Q: The target is 2-C-methyl-D-erythritol 2,4-cyclodiphosphate synthase from Thermus thermophilus: MRIGYGEDSHRLEEGRPLYLCGLLIPSPVGALAHSDGDAALHALTDALLSAYGLGDIGLLFPDTDPRWRGERSEVFLREALRLVEARGARLLQASLVLTLDRPKLGPHRKALVDSLARLLRLPQDRIGLTFKTSEGLAPSHVQARAVVLLDG

The starting minibinder has 67 residues: QDAYYDFFMRVGENAKSLSDKDIEKIVKEFNKLFGSPKLFKTFALYIKQIDEDAYKRLEEAYKKYIQ

The two are predicted to dock like this:
């Protein structure tokens, strides 16, 4: 049994798309990032890598490498899963906290959990998804925190 | 946010049944309310997630009537 923790955050900018958990969320603002800026998938990627001491998303998928520039965050997550599975890992559970003041994520909970279940190949009852706000302190910011439990 | 979010949700819910007249009305109303090519691009990407035909028709109509 191993645990991994990861987190990521992005500044929000008007006119950019807001991707979370592999889905585009209706929003006038979205992440300022070199990739699609999916903080949830970035946090999960880091959590997986850290569980095996493989570094972090910046080490394995640097923005200076043209293979990764502009790529969807699903690609980073898929490669992290492949790397830990090649070492005998089995993902058992994931818990995710998303901090975002606007838009409200409650209406999207089912779609977000469904997307995570598909991406992680986990049943929905093995995926925790919690929504928080910054209480107005960081309205132009999105943050994700992730914990994973791995057998292996 | 409420007006922008509500626009996305309303159009998304009906994306599979939009007439050509609906498409024209949507792009003109979007431009009147928000006046932003960047925001329209994000809106169109959201619709693409639901229905690719509606997405293509919205992009074409935006170019024809707005740009």
């Amino acid at each position: 049994m191993r645990i991994g923790y990861g987190e990521d955050s992005h500044r929000l900018e008007e006119g950019r798309p807001l991707y979370l958990c592999g889905l585009l969320i209706p929003s006038p603002v979205g992440a300022l990032a070199h990739s699609d800026g999916d903080a949830a998938l970035h946090a999960l990627t880091d959590a997986l890598l850290s569980a095996y001491g493989l570094g972090d998303i910046g080490l394995l998928f640097p923005d200076t490498d043209p293979r990764w520039r502009g790529e969807r965050s699903e690609v980073f997550l898929r490669e992290a899963l492949r790397l830990v599975e090649a070492r005998g890992a089995r993902l058992l559970q994931a818990s995710l906290v998303l901090t975002l003041d606007r838009p409200k994520l409650g209406p999207h909970r089912k779609a977000l959990v469904d997307s995570l279940a598909r991406l992680l190949r986990l049943p929905q009852d093995r995926i925790g998804l919690t929504f928080k706000t910054s209480e107005g302190l960081a309205p132009s910011h999105v943050q994700a925190r992730a914990v994973v439990l791995l057998d292996g | 946010q409420d007006a922008y979010y509500d626009f996305f949700m309303r159009v998304g819910e009906n994306a599979k049944s939009l007439s050509d007249k609906d498409i024209e009305k949507i792009v003109k109303e979007f431009n009147k309310l928000f006046g932003s090519p960047k925001l329209f691009k994000t809106f169109a990407l959201y619709i693409k997630q639901i229905d690719e035909d509606a997405y293509k028709r919205l992009e074409e109509a935006y170019k024809k009537y707005i740009q």

Where do they meet?

A: Mostly on proline-rich target loops. In the binder's first helix, Tyr4, Tyr5, Phe8 and Met9 cover the target's Pro26, Ser27, Pro28, Pro103 and helical His108. The binder's third helix lies against target Gly15, Pro17, Leu24, Pro26 and Pro28. All structures and binding outcomes here are computational estimates, not measurements.

Q: What do the binder swaps p.Asp2Ile and p.Tyr5Ala do?

A: They are predicted to weaken binding. Asp2 only grazes target Arg102, but Tyr5 rests against target Pro26, Pro103 and His108 and hydrogen-bonds to the histidine. The mutant has no reliable pose, though losing that ring is the likelier cause.

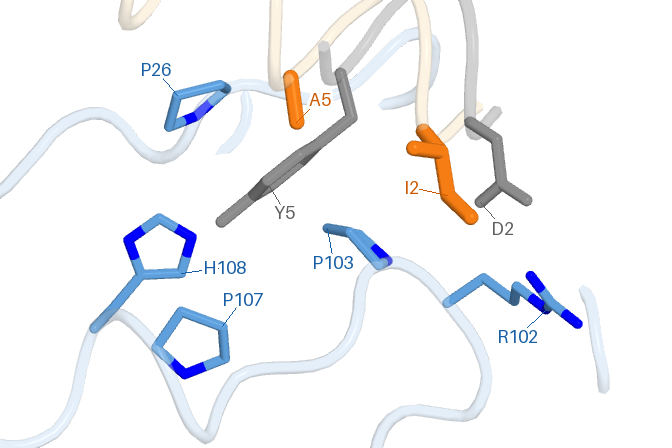
The swaps p.Tyr5Ala and p.Asp2Ile, old side chains gray and new ones orange, with target Pro26, Arg102, Pro103 and His108 in blue. These views use one predicted model apiece and draw its polar contacts as dashes; a bond that most other predictions lack is treated as absent in the text.

Q: What about p.Ala3Pro with p.Glu13Lys?

A: Predicted binding is stronger, and this becomes the parent sequence for subsequent swaps. Neither first-helix position steadily touches the target, before or after, so the effect may be indirect. Elsewhere, binder Gln1 gains packing against target Lys104 and a hydrogen bond to its backbone, while binder Leu45 loosens from target Leu24.

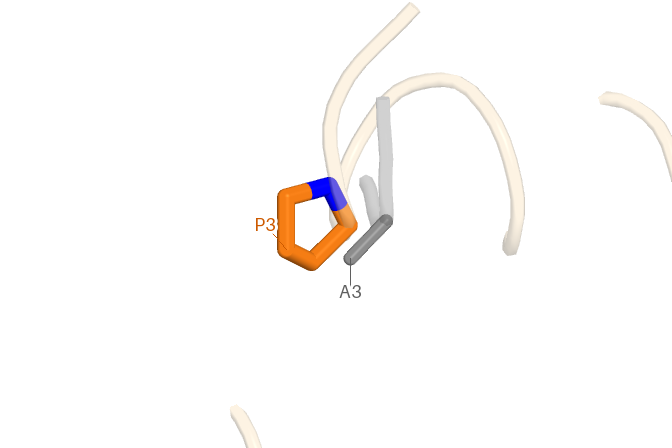
The swap p.Ala3Pro, with no target residue near enough to draw.

Q: And p.Tyr5Leu with p.Lys38Glu?

A: This mutant is predicted to bind far worse and cannot be placed confidently. Leucine cannot reproduce Tyr5's hydrogen bond to target His108, and glutamate reverses the charge where Lys38 meets target Gly15. Either could matter.

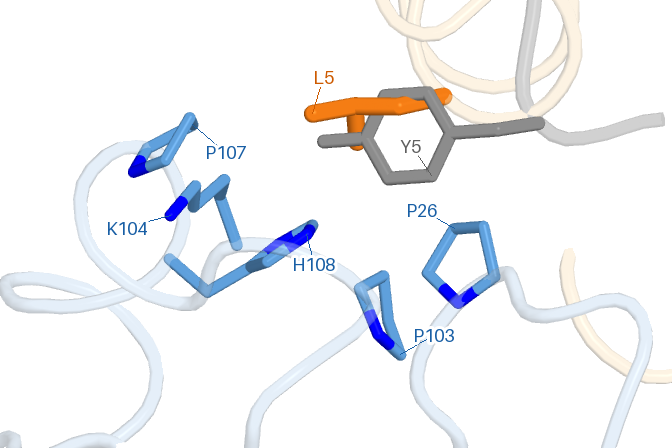
The swap p.Tyr5Leu beside target Pro26, Pro103 and His108.

Q: How do p.Gln1Ser and p.Tyr46Glu fare?

A: They are predicted to be strongly deleterious, with no dependable pose. Serine may be too short for Gln1's reach to target Lys104. Glutamate puts a charge where Tyr46 covers target Leu24 and Pro26, probably a poor match for those nonpolar side chains.

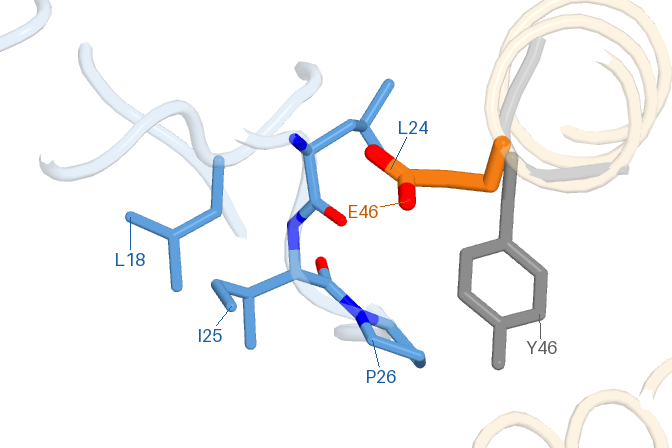
The swap p.Tyr46Glu, overlaid on the parent's pose, near target Leu24 and Pro26.

Q: What happens with p.Thr42Ser and p.Tyr46Phe?

A: Predicted binding is much weaker. Thr42, against target Pro17, loses a methyl group, and Tyr46, against target Leu24 and Pro26, loses its hydroxyl. Without a trustworthy pose, the large effect of such small changes remains unexplained.

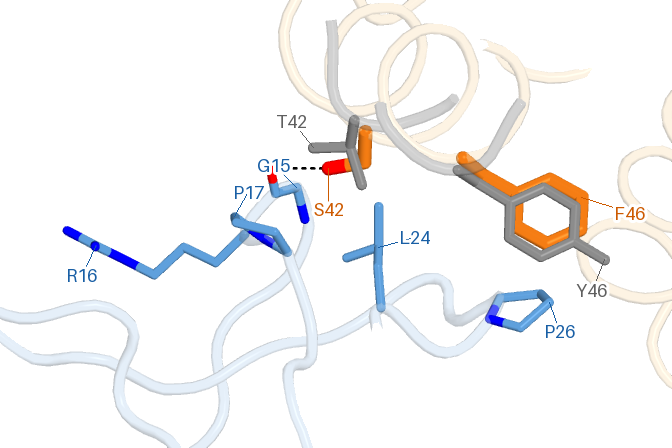
The swaps p.Thr42Ser and p.Tyr46Phe with target Pro17, Leu24 and Pro26.

Q: And p.Asp2Arg, p.Tyr4Phe and p.Leu45Tyr together?

A: They are predicted to weaken binding greatly. In the parent sequence, Tyr4 leans on target Pro28, Asp2 brushes it, and Leu45 skims target Tyr19 and Leu24. The new contacts are uncertain, so reversed charge, a missing hydroxyl and added bulk are all possible causes.

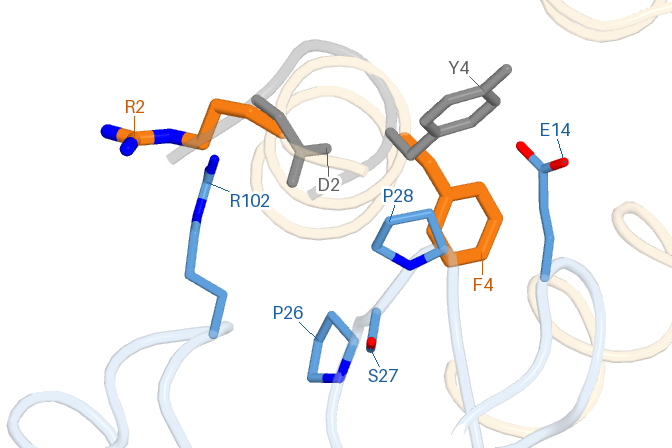
The swaps p.Asp2Arg and p.Tyr4Phe, overlaid on the parent's pose, near target Pro28 and Arg102.

Q: What of p.Gln1Arg with p.Tyr46Lys?

A: The mutant is predicted to bind much worse, and its placement is unresolved. Gln1's contacts with target Arg102, Pro103 and Lys104 may suffer, and flexible, charged lysine probably covers target Leu24 and Pro26 less well than a ring.

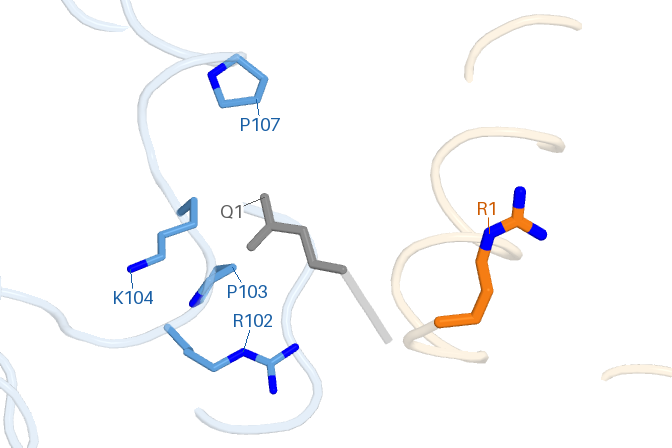
The swap p.Gln1Arg, overlaid on the parent's pose, beside target Arg102, Pro103 and Lys104.

Q: How about p.Gln1Asn, p.Phe8Thr and p.Tyr46Lys?

A: Predicted binding is far weaker, with no settled pose. The amide that reaches target Lys104 sits on a shorter side chain, and the Phe8 and Tyr46 rings against target Pro26 disappear. Their effects cannot be separated.

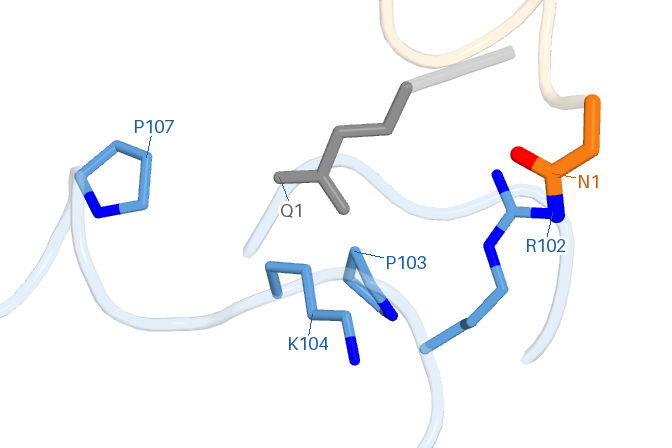
The swap p.Gln1Asn, overlaid on the parent's pose, beside target Pro103 and Lys104.

Q: What do p.Lys38Val and p.Leu45Glu do?

A: They are predicted to be deleterious. Valine hardly reaches target Gly15, where Lys38 packs, although binder Leu39 gains contact there. Glu45, like the leucine, only grazes target Leu24. Shorter reach at 38 or charge near a nonpolar residue may be responsible.

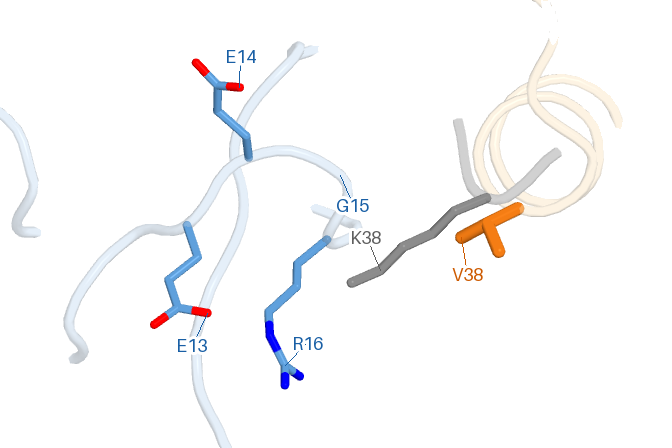
The swap p.Lys38Val near target Gly15 and Arg16.

Q: And p.Lys38Arg with p.Leu45His?

A: This mutant is predicted to bind worse. Arginine keeps the contact with target Gly15 and adds a hydrogen bond to its backbone, but comes close to target Arg16, so repulsion may outweigh the gain. His45 stays marginal against target Leu24.

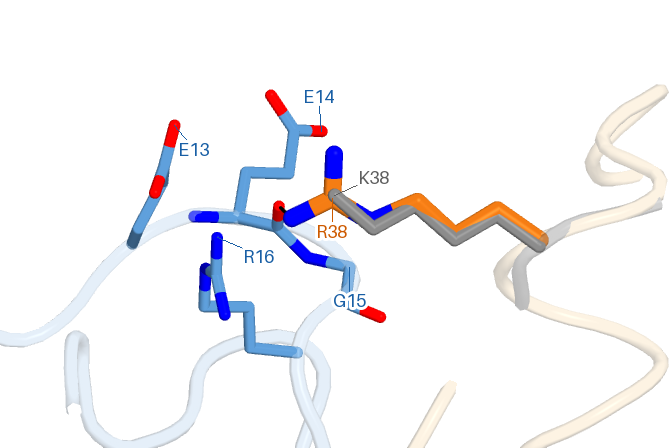
The swap p.Lys38Arg near target Gly15 and Arg16.

Q: What if p.Lys38Arg comes with p.Gln1Pro?

A: Predicted binding is weaker. Arg38 now hydrogen-bonds to the backbone of target Glu14, still near the positive target Arg16. Pro1 loses glutamine's hold on target Arg102 through Lys104. Binder Tyr5 also leaves target Pro103, and binder Met9 leaves target His108. New packing of binder Leu39 on target Gly15 apparently cannot compensate.

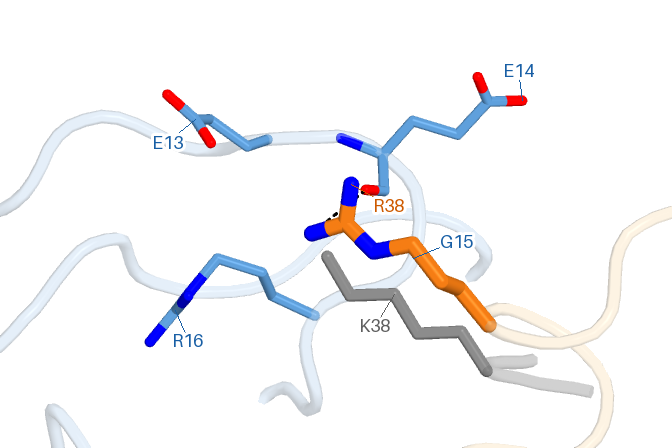
The swap p.Lys38Arg with target Glu14, Gly15 and Arg16.

Q: How do p.Tyr4Leu and p.Thr42Asn fare?

A: They are predicted to strengthen binding, and both enter the parent sequence. Leu4 keeps tyrosine's contact with target Pro28. Asn42 stays against target Pro17 and adds a hydrogen bond to the backbone of target Gly15, a plausible source of the gain, since amides pair well with exposed loop backbone. Binder Leu39 also meets that glycine, while binder Gln1 loses its hydrogen bond to target Lys104.

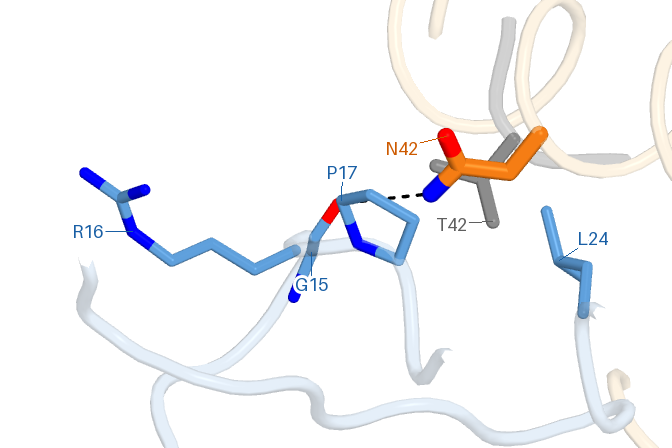
The swap p.Thr42Asn beside target Gly15 and Pro17.

Q: What about p.Asp2Thr, p.Tyr5Phe and p.Leu45Phe?

A: They are predicted to be strongly deleterious, leaving no credible pose. Phenylalanine keeps Tyr5's ring but lacks the hydroxyl for bonding to target His108. That may matter, though Asp2, against target Pro28, and the peripheral Leu45 change too.

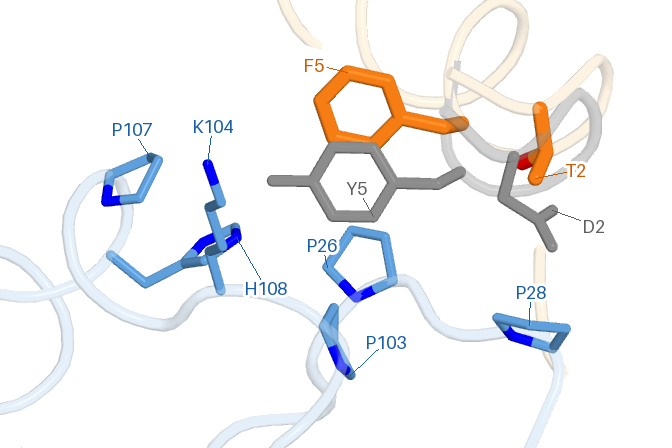
The swaps p.Tyr5Phe and p.Asp2Thr, overlaid on the parent's pose, with target Pro28, Pro103 and His108.

Q: And p.Leu4Tyr, p.Phe8Ser and p.Glu60Lys?

A: This mutant is predicted to bind far better and becomes the parent sequence. The restored Tyr4 spans target Pro26, Ser27 and Pro28, where leucine meets only the last. Ser8 retains phenylalanine's contact with target Pro26, and binder Leu39 shifts from target Gly15 to Pro28. Position 60, in the binder's fourth helix, has no steady contact either way. A smaller residue at 8 may let the tyrosine settle along the loop, but no swap is isolated.

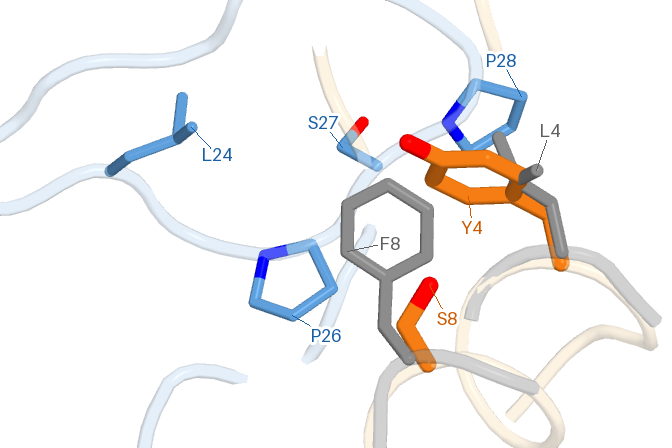
The swaps p.Leu4Tyr and p.Phe8Ser along target Pro26, Ser27 and Pro28.

Q: What happens with p.Tyr5Leu and p.Met9Gln?

A: Predicted binding is much weaker. Leu5 keeps target Pro26 but loses Pro103 and His108, hydrogen bond included. Gln9 only brushes target Pro107 and His108, whereas methionine rests against the histidine. Together they appear to release this side of the site.

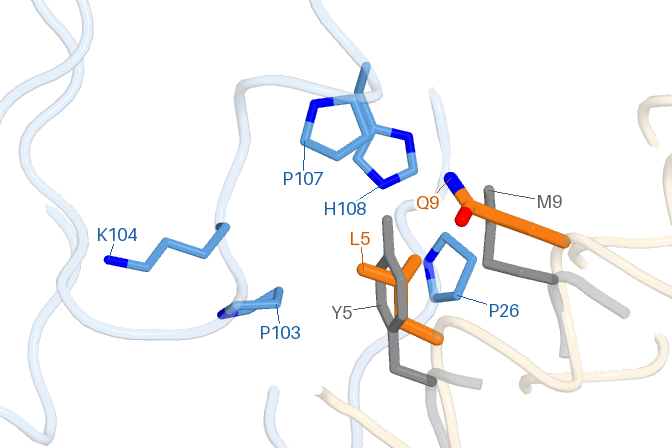
The swaps p.Tyr5Leu and p.Met9Gln with target Pro26, Pro103, Pro107 and His108.

Q: And p.Ser8Asp with p.Tyr46Phe?

A: The pair is predicted to weaken binding sharply. Both positions still touch target Pro26, so the contacts do not explain it. Burying aspartate's charge or removing the tyrosine hydroxyl could be costly.

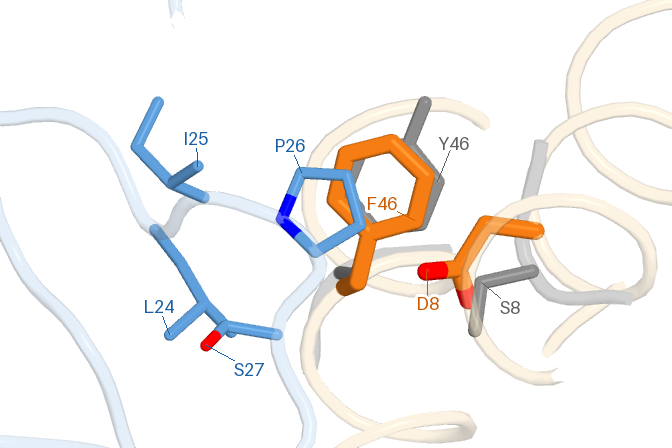
The swaps p.Tyr46Phe and p.Ser8Asp near target Leu24 and Pro26.

Q: How about p.Tyr4Leu, p.Ser8Ala and p.Lys38Tyr?

A: The mutant is predicted to bind far worse. Leu4 keeps target Ser27 and Pro28 but loses Pro26, which Ala8 still touches. Tyr38 makes only glancing contact with target Gly15, while binder Leu45 regains target Leu24. Since Leu4 also appears in an earlier improvement, its effect may depend on its neighbors, or the other swaps may dominate.

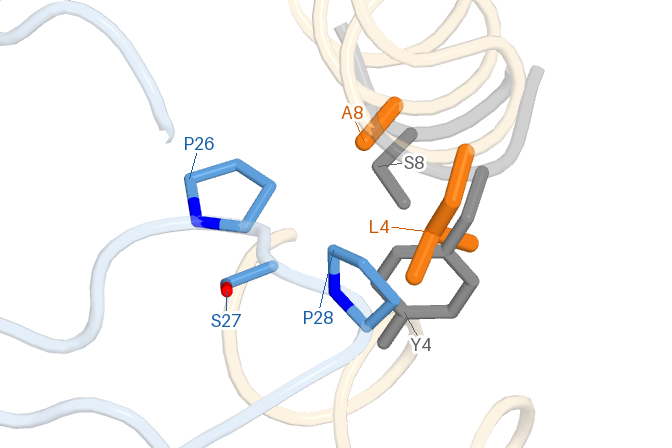
The swaps p.Tyr4Leu and p.Ser8Ala beside target Pro26, Ser27 and Pro28.

Q: What do p.Asn42Arg and p.Tyr46Lys do?

A: They are predicted to be strongly deleterious, and no reliable pose emerges. They remove the amide bonded to target Gly15 and a ring on target Pro26. Extra positive charge near target Arg16 may add to the cost.

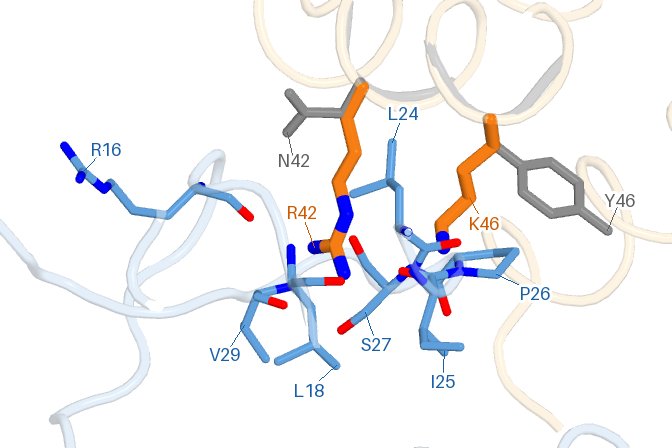
The swaps p.Asn42Arg and p.Tyr46Lys, overlaid on the parent's pose, with target Arg16, Leu24 and Pro26.

Q: And p.Tyr4Phe, p.Tyr5Lys and p.Ser8Asp?

A: Predicted binding is far weaker, with the new contacts uncertain. All three positions touch target Pro26 in the parent sequence. Charges around that nonpolar ring probably fit poorly, and Tyr5's pairing with target His108 is given up.

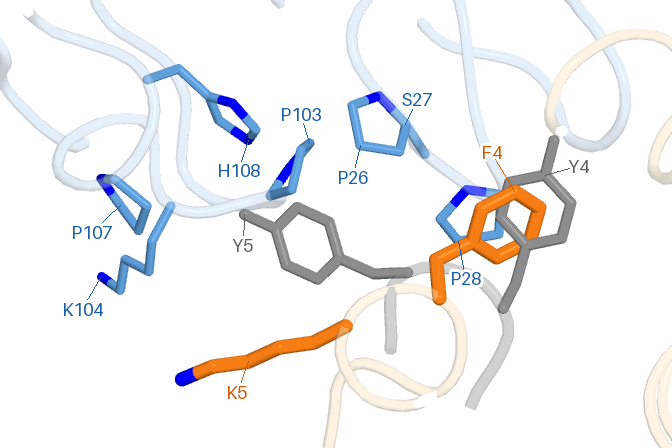
The swaps p.Tyr4Phe and p.Tyr5Lys with target Pro26, Pro28, Pro103 and His108.

Q: Which design is best overall?

A: The one carrying p.Ala3Pro, p.Phe8Ser, p.Glu13Lys, p.Thr42Asn and p.Glu60Lys. Its interface is confidently modelled, and it is predicted to bind far better than the start: QDPYYDFSMRVGKNAKSLSDKDIEKIVKEFNKLFGSPKLFKNFALYIKQIDEDAYKRLEKAYKKYIQ

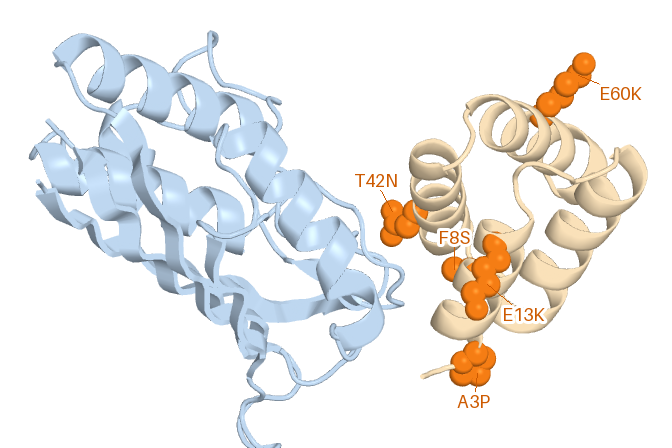
The whole final complex, target pale blue and binder pale orange, with side chains that differ from the start as orange spheres.

Q: What does this target want from a binder?

A: The predictions favor tyrosines against its prolines: binder Tyr4 along target Pro26 to Pro28, Tyr46 on target Pro26, and Tyr5 bridging target Pro26, Pro103 and His108, with binder Met9 beside the histidine. Small, neutral serine suits binder position 8 in this setting.

They also favor amides that reach loop backbone: binder Gln1 to target Lys104, Asn42 to target Gly15, and the unvaried Gln49 to target Leu24. Lysine remains the preferred residue at binder position 38.

They disfavor replacing Tyr5 or Tyr46, even with phenylalanine, putting charges against target Leu24 and Pro26, and bringing arginine near target Arg16. Because every mutant combines swaps, each preference is an inference.